Helical minibinder variants against a rhodanese-related sulfurtransferase

A lone cysteine sits in a loop of this rhodanese-related sulfurtransferase from Actinomycetes, with an arginine as its next neighbour. A 77-residue minibinder was modelled against the surface around it. Structures were computed, and effects on binding were judged from a model's assessment of the interface, with nothing measured.

Target sequence: MSYAGDLAPATAWDHIAAGAVLVDVRTEGEWTHIGVPDTSALNTEPVFIQWNLANGSNNPQFLAELLQAVPTEKSLVVLCRSGARSIAAATAATAAGYTAYNVLEGFEGEPDRYGDRVVNGWKNRKLPWR

Starting binder sequence: MSREERLKKFIEEVLNQLQLILDDSQELGFYLRKALSEGGVTAEEVVEKVRAYTNEIIKSIEEILSLIEEYEEEERQ

A model of the two together, with the target as the first chain:
């Protein structure tokens, strides 16, 4: 099994409420300019670890950073912009011993026919963000 | 702002837009490969998905062109 499965954003929220750790694998630029999930209502903080670096290359320290930040017995809920990077990251985490889920639609969802990300995703589904 | 700082900012802004284009390309590619392997999609769904990502990529390209114009204008001043 390459990773534990896909979760809709609301289901991902329920997993986090039950003790899973949200791992946002977008870039620092995305966190700064677009915003981040806000899980403070669940008394927890997301873990932020880039899957790809700002220069576009894969982060070779991804697993080392993850292992330092999150115990392997914790389930992970992995989030990116719309789902591709988070599947890759969840797969890598699973190979390292985690139970890791992917968040469908990601933070911003997919673009509409005009190229605007206003349809789905964590943000458009009105889950908390800041 | 120094000339060196303006060039660095320009490069960083262009790199950001290139990353957005790369992300869009990877997302669209993932969808299309899945559609080929699994089927279960209509022609209309596929065409609209390609349209959506193409239009977003076009916006990123247009932003790069705007950055070039802004940089060149600042150099003339």
């Amino acid at each position: 099994m390459s990773y534990a499965g896909d979760l809709a954003p609301a289901t991902a929220w329920d997993h986090i409420a039950a003790g899973a750790v949200l791992v946002d694998v977008r870039t620092e630029g995305e966190w700064t300019h677009i915003g981040v999930p806000d899980t403070s209502a669940l008394n927890t903080e997301p873990v932020f670890i880039q899957w790809n670096l700002a220069n576009g290359s894969n982060n070779p320290q991804f697993l080392a950073e993850l292992l330092q930040a999150v115990p392997t017995e914790k389930s992970l809920v992995v989030l990116c912009r719309s789902g591709a990077r988070s599947i890759a990251a969840a797969t890598a985490a699973t190979a390292a011993g985690y139970t890791a889920y992917n968040v469908l639609e990601g933070f911003e969802g997919e673009p509409d026919r005009y190229g605007d990300r206003v349809v789905n995703g964590w943000k458009n589904r009105k889950l908390p963000w800041r | 702002m120094s000339r060196e700082e303006r060039l660095k900012k320009f490069i960083e802004e262009v790199l950001n837009q290139l990353q957005l284009i790369l992300d869009d390309s990877q997302e669209l590619g993932f969808y299309l490969r899945k559609a080929l392997s699994e089927g279960g999609v209509t022609a209309e769904e596929v065409v609209e998905k390609v349209r959506a990502y193409t239009n977003e990529i076009i916006k990123s390209i247009e932003e790069i062109l705007s950055l070039i114009e802004e940089y060149e204008e600042e150099e003339r001043q």

On the binder's first helix, D23 formed a salt bridge with target R85, while D24 and E27 paired with target R117. The second helix lay along the target loop from E110 to R117. Each variant was made by mutating the current lead, initially this starting binder, and was compared with it.

The variant with Y53→F and E56→L ranked lower. Binder Y53 had rested on target P111, and binder E56 had formed salt bridges with target R81 and R117. Leucine cannot pair with those arginines, but the model could not place the variant reliably, so the cause remained uncertain.

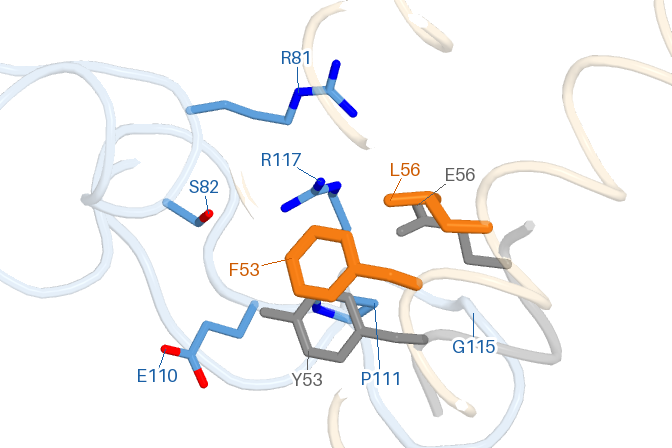
Binder E56→L and Y53→F near target R81, P111 and R117, with old side chains in gray, new ones in orange and target residues in blue. These views use one predicted model apiece and draw its polar contacts as dashes; a bond that most other predictions lack is treated as absent in the text.

N55→E with E63→K left predicted binding about the same. Binder position 55 lost its hydrogen bond to the backbone of target R113 but stayed against target Y114, suggesting that the bond was dispensable. Binder position 63 made no lasting contact with either charge. Neither mutation was kept.

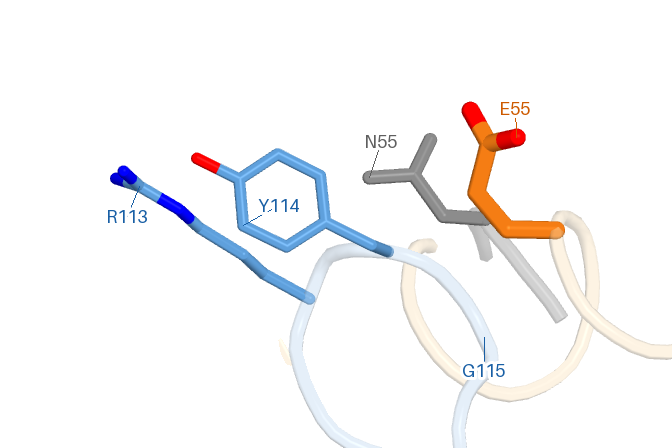
Binder N55→E beside target R113, Y114 and G115.

With F30→I and A52→E, the binder was predicted to bind worse. Binder F30 had made no consistent contact, whereas A52 had sat against target P111. A glutamate there may have been repelled by target D112, although no dependable pose was available to check this.

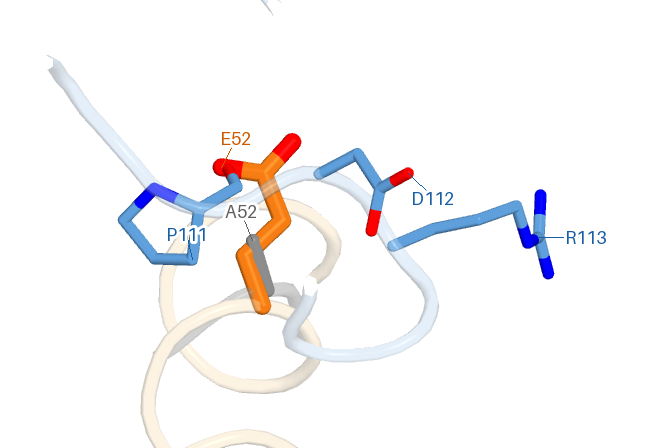
Binder A52→E beside target P111, D112 and R113.

D23→T and E27→R together were expected to reduce affinity greatly. They removed the acids that had paired with target R85 and R117, one of which had also hydrogen-bonded to target S82. The binder's placement became uncertain, plausibly because a positive charge now faced an arginine-rich patch.

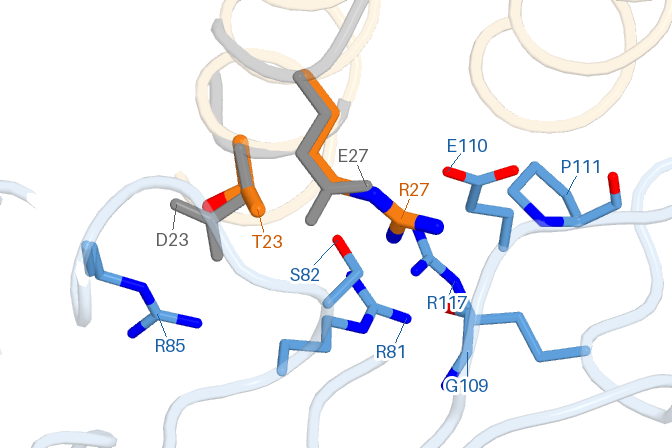
Binder D23→T and E27→R, laid onto the earlier design's pose, near target R81, S82, R85 and R117.

Combining Q19→R with A52→Y made binding far less likely, by the model. Binder Q19 had only grazed target L53 through G56, and the small A52 had fitted against target P111. Either larger side chain could have crowded the interface, but without a trustworthy pose their effects could not be separated.

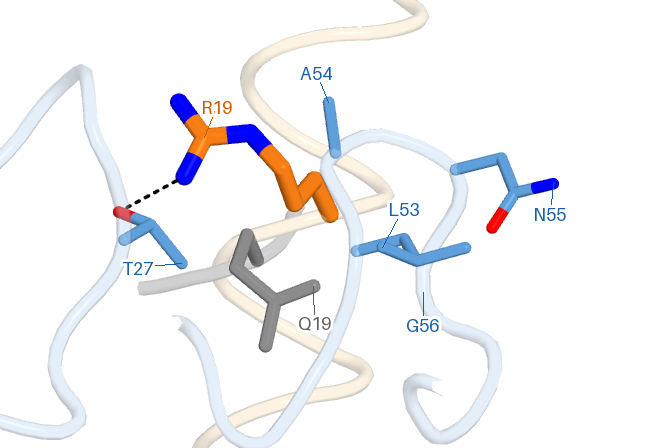
Binder Q19→R near target T27 and the target loop from L53 to G56.

The pairing of Y53→F with E56→Y ranked far lower. Tyrosine put a bulky, neutral ring where binder E56 had nestled among target R81, P111, G115 and R117, and no clear binding mode emerged. Since the earlier leucine variant also carried Y53→F, the larger drop suggested that tyrosine suited this space even less.

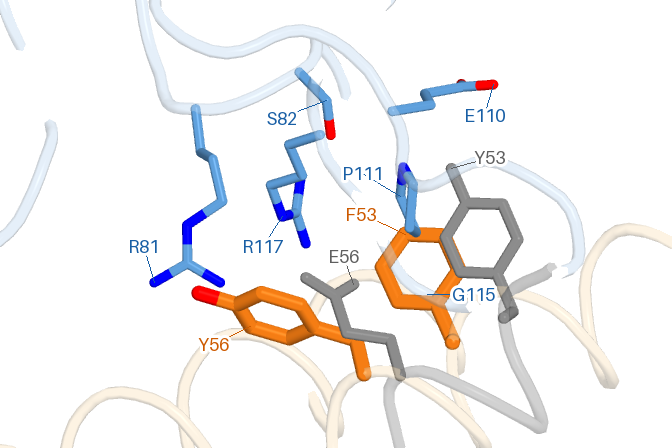
Binder E56→Y and Y53→F near target R81, P111, G115 and R117.

A variant carrying R51→W and E56→W was predicted to bind much more weakly. Binder R51 had leaned on target R113 despite their like charges, while binder E56 had paired with target R81 and R117. The complex was not modelled reliably, but any relief of repulsion was probably outweighed by the added bulk or the lost salt bridges.

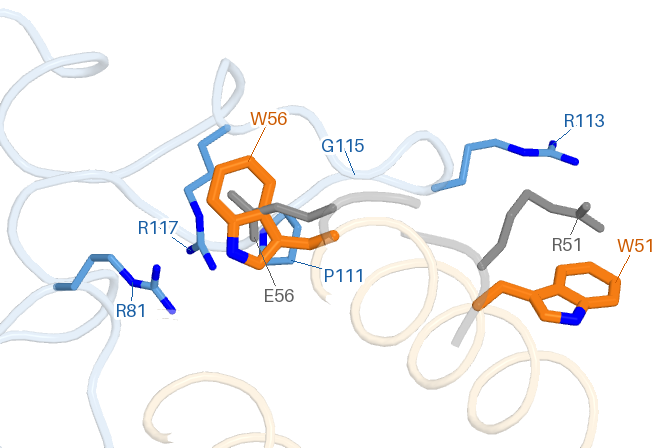
Binder E56→W and R51→W near target R81, P111, R113 and R117.

E48→Y plus A52→W was predicted to bind far worse. Binder E48 had only brushed target R113, so it had little direct contact to lose. A rigid indole in place of binder A52 may have held the helix away from target P111, though the variant had no settled pose to confirm it.

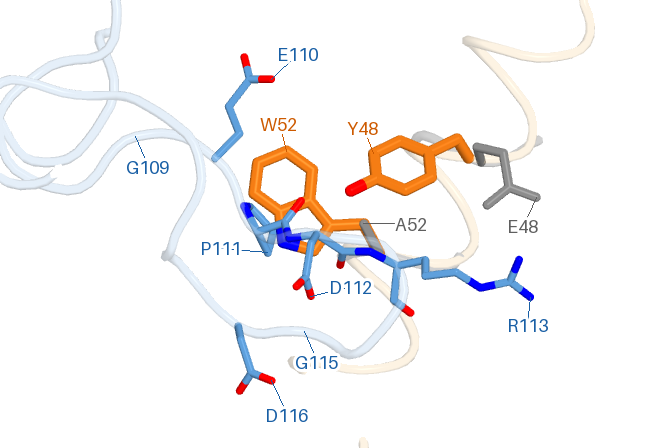
Binder A52→W and E48→Y, laid onto the earlier design's pose, near target E110, P111, D112 and R113.

R51→M and A52→R produced a variant that ranked about level with the current lead. Binder M51 let go of target R113, while R52 kept the contact with target P111 and reached target D112. Size alone therefore seemed not to govern binder position 52, where a flexible, positive side chain could extend toward an acidic neighbour. The mutations were not carried forward.

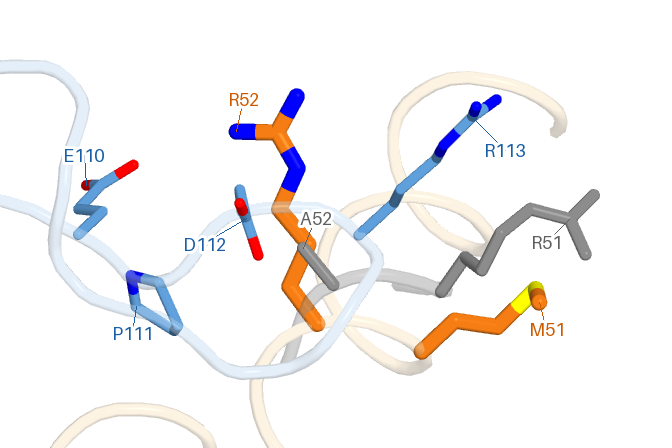
Binder A52→R and R51→M along target E110 through R113.

Introducing N55→W and K59→F was expected to reduce affinity. Binder N55 and K59 had hydrogen-bonded to the backbones of target R113 and Y114 respectively, and K59 had paired with target D116. The aromatic replacements presumably could not reproduce this polar hold on the loop, and the model found no convincing placement.

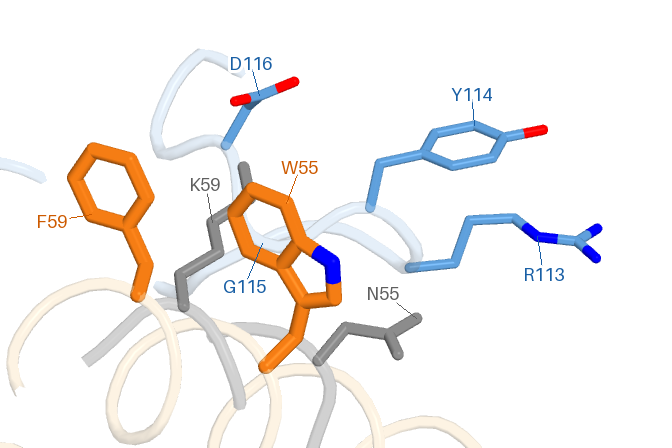
Binder N55→W and K59→F along target R113 through D116.

After E48→S and N55→H, the binder was less likely to bind, by the model. Binder E48 had been marginal to the interface, whereas N55 had fitted against target R113 and Y114. A histidine ring may have matched that turn poorly, but the pose was too uncertain to show new contacts.

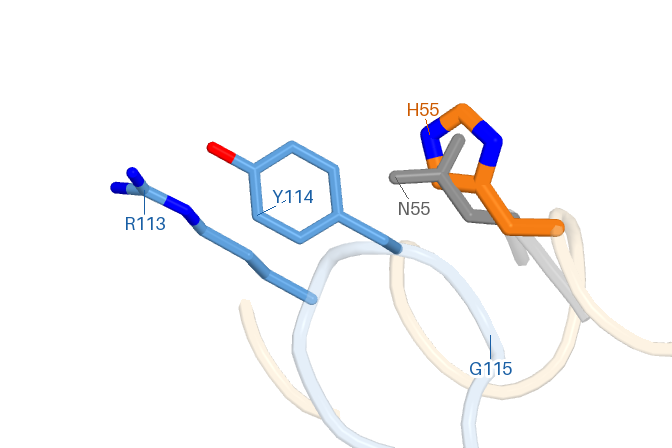
Binder N55→H beside target R113, Y114 and G115.

The variant with N16→H and E56→S ranked far higher and became the current lead. Binder N16 had made no lasting contact, but H16 lay against E30, H33 and I34 on a target helix. Binder S56 gave up the glutamate's salt bridges, yet still touched target P111 and hydrogen-bonded to target R117. Elsewhere, binder L20 settled against target E30 and R81, and binder D23 gained a salt bridge to R81, although binder E27 lost its bridge to target R117. The histidine may have added an anchor while the smaller serine allowed closer seating, but neither was tested alone.

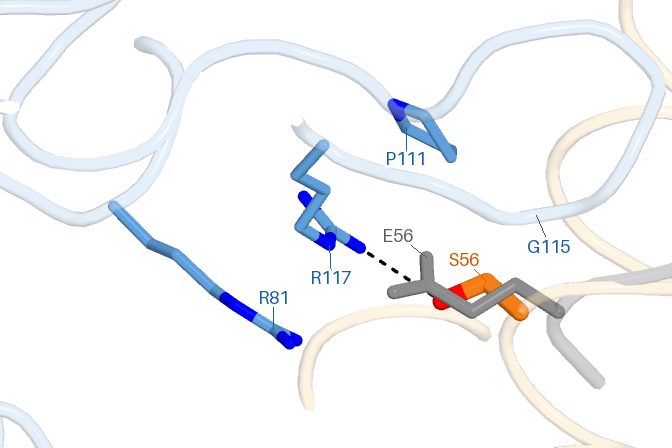
Binder E56→S among target R81, P111, G115 and R117.

D23→Y together with R51→E was predicted to weaken binding. Binder Y23 lay against target T27, N52 and R85, but lacked the aspartate's salt bridges to target R81 and R85. Binder E51 hardly reached target R113, and binder E48 lost its pairing with that arginine. The new packing apparently did not repay the lost charge pairs.

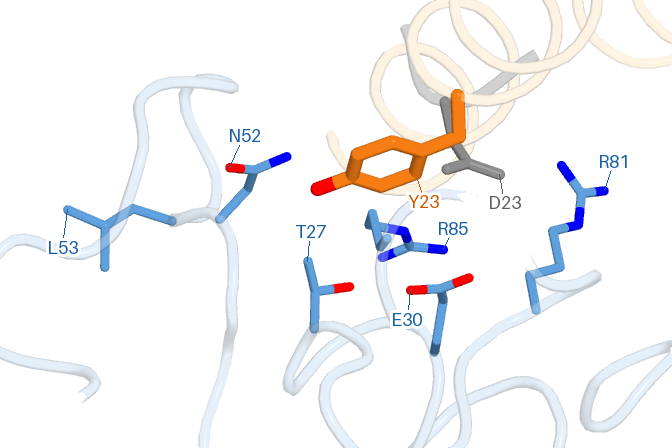
Binder D23→Y near target T27, N52, R81 and R85.

With E27→R and S56→E, the design ranked lower. Binder E27 had hydrogen-bonded to the backbone of target A84, whereas R27 only skimmed target S82 through A84. Backbone amides at the start of a helix generally suit a carboxylate better than an arginine. Binder E56 regained its salt bridges to target R81 and R117, so restoring those did not ensure better predicted binding.

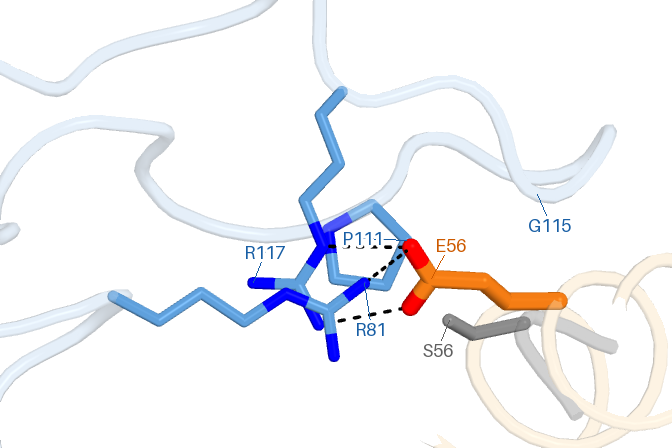
Binder S56→E among target R81, P111, G115 and R117.

L20→D and N55→G were expected to reduce affinity sharply. Binder D20 paired with target R81 but sat close to the like-charged target E30, and binder D23 lost its own bridge to R81. Binder G55 gave up the contacts with target R113 and Y114, and glycine also tends to destabilize helices. Both mutations may have contributed.

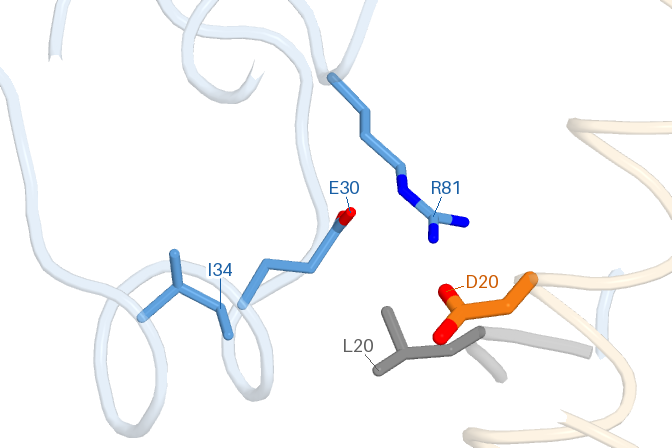
Binder L20→D near target E30, I34 and R81.

A variant carrying Q19→N and E48→W was predicted to bind more tightly, and both mutations passed into the current lead. Binder Q19 had hydrogen-bonded to target T27, and the shorter N19 bonded to the backbone of target A54 instead. Binder W48 exchanged a salt bridge with target R113 for packing against target D112 and R113, perhaps because an indole offers arginine a broad, electron-rich face. Binder E12 also gained a hydrogen bond to target H33. Which mutation mattered more was unresolved.

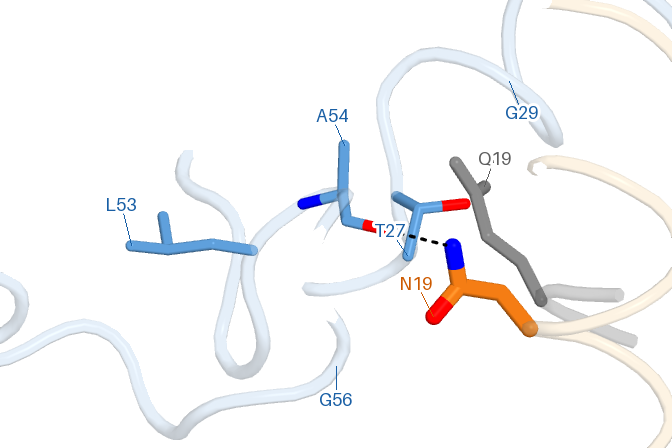
Binder Q19→N near target T27, L53, A54 and G56.

L20→H combined with W48→H made binding less likely, by the model. Binder H20 added hydrogen bonds to target E30 and R81, but binder E12 lost target H33 and binder H16 lost target G29. The smaller H48 on the binder touched target R113 without reaching D112. The new polar bonds may have been worth less than the lost packing.

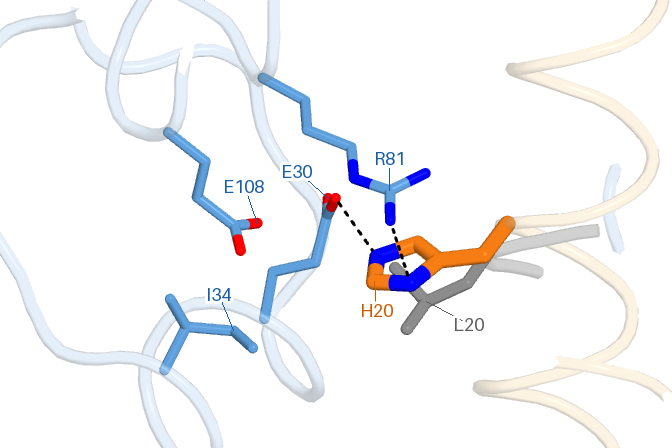
Binder L20→H near target E30, I34 and R81.

The pairing of D24→E with K59→H was predicted to bind worse. Binder E24 kept the salt bridges to target R81 and R117, though binder S56 lost its hydrogen bond to R117. Binder H59 bonded to the backbones of target Y114 and G115 but no longer paired with target D116. Losing that charge pair, or disturbing R117 with a longer acid, could explain the decline.

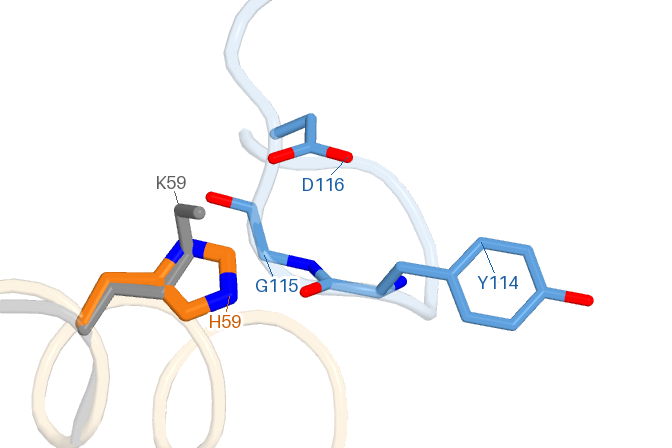
Binder K59→H beside target Y114, G115 and D116.

The best design overall carried N16→H, Q19→N, E48→W and E56→S. It ranked far higher than the start, and its interface was modelled with confidence.

Final binder sequence: MSREERLKKFIEEVLHQLNLILDDSQELGFYLRKALSEGGVTAEEVVWKVRAYTNSIIKSIEEILSLIEEYEEEERQ

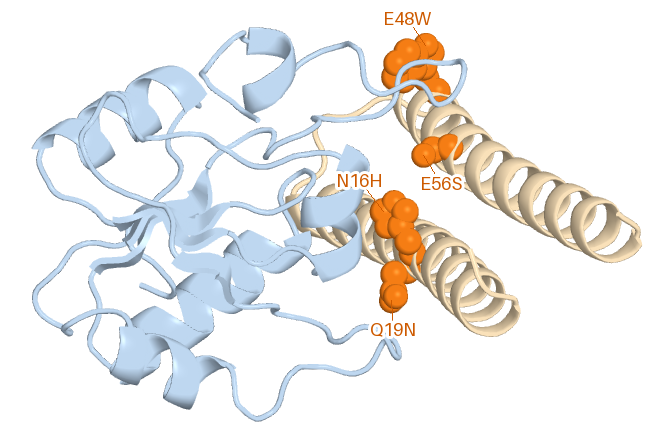
The whole final complex, with the target in pale blue, the binder in pale orange and the side chains from N16→H, Q19→N, E48→W and E56→S as orange spheres.

Because mutations came in pairs, the preferences at single positions remained inferences. On the binder's first helix, the predictions favored acids at 23 and 24 facing target R81, R85 and R117, and a glutamate at 27 for target S82 and the adjoining backbone. Beside these, they favored binder H16 against the target helix from G29 to I34, a short amide at binder 19 for the backbone of target A54, and a nonpolar leucine at binder 20 between target E30 and R81.

On the second helix, the predictions favored a broad aromatic at binder 48 over target D112 and R113, binder A52 and Y53 against target P111, and a small hydrogen-bonding residue at binder 56 next to target R117. They also favored keeping binder N55 against target Y114 and a positive charge at binder 59 for target D116. Arginine at binder 52 and glutamate at binder 55 appeared tolerable. The binder changes to avoid, by the model, were removing the acids at 23 and 27, putting aspartate or histidine at 20, placing aromatics or glutamate at 52, using rings or glycine at 55, filling 56 with a large hydrophobic side chain, and replacing the lysine at 59 with a ring.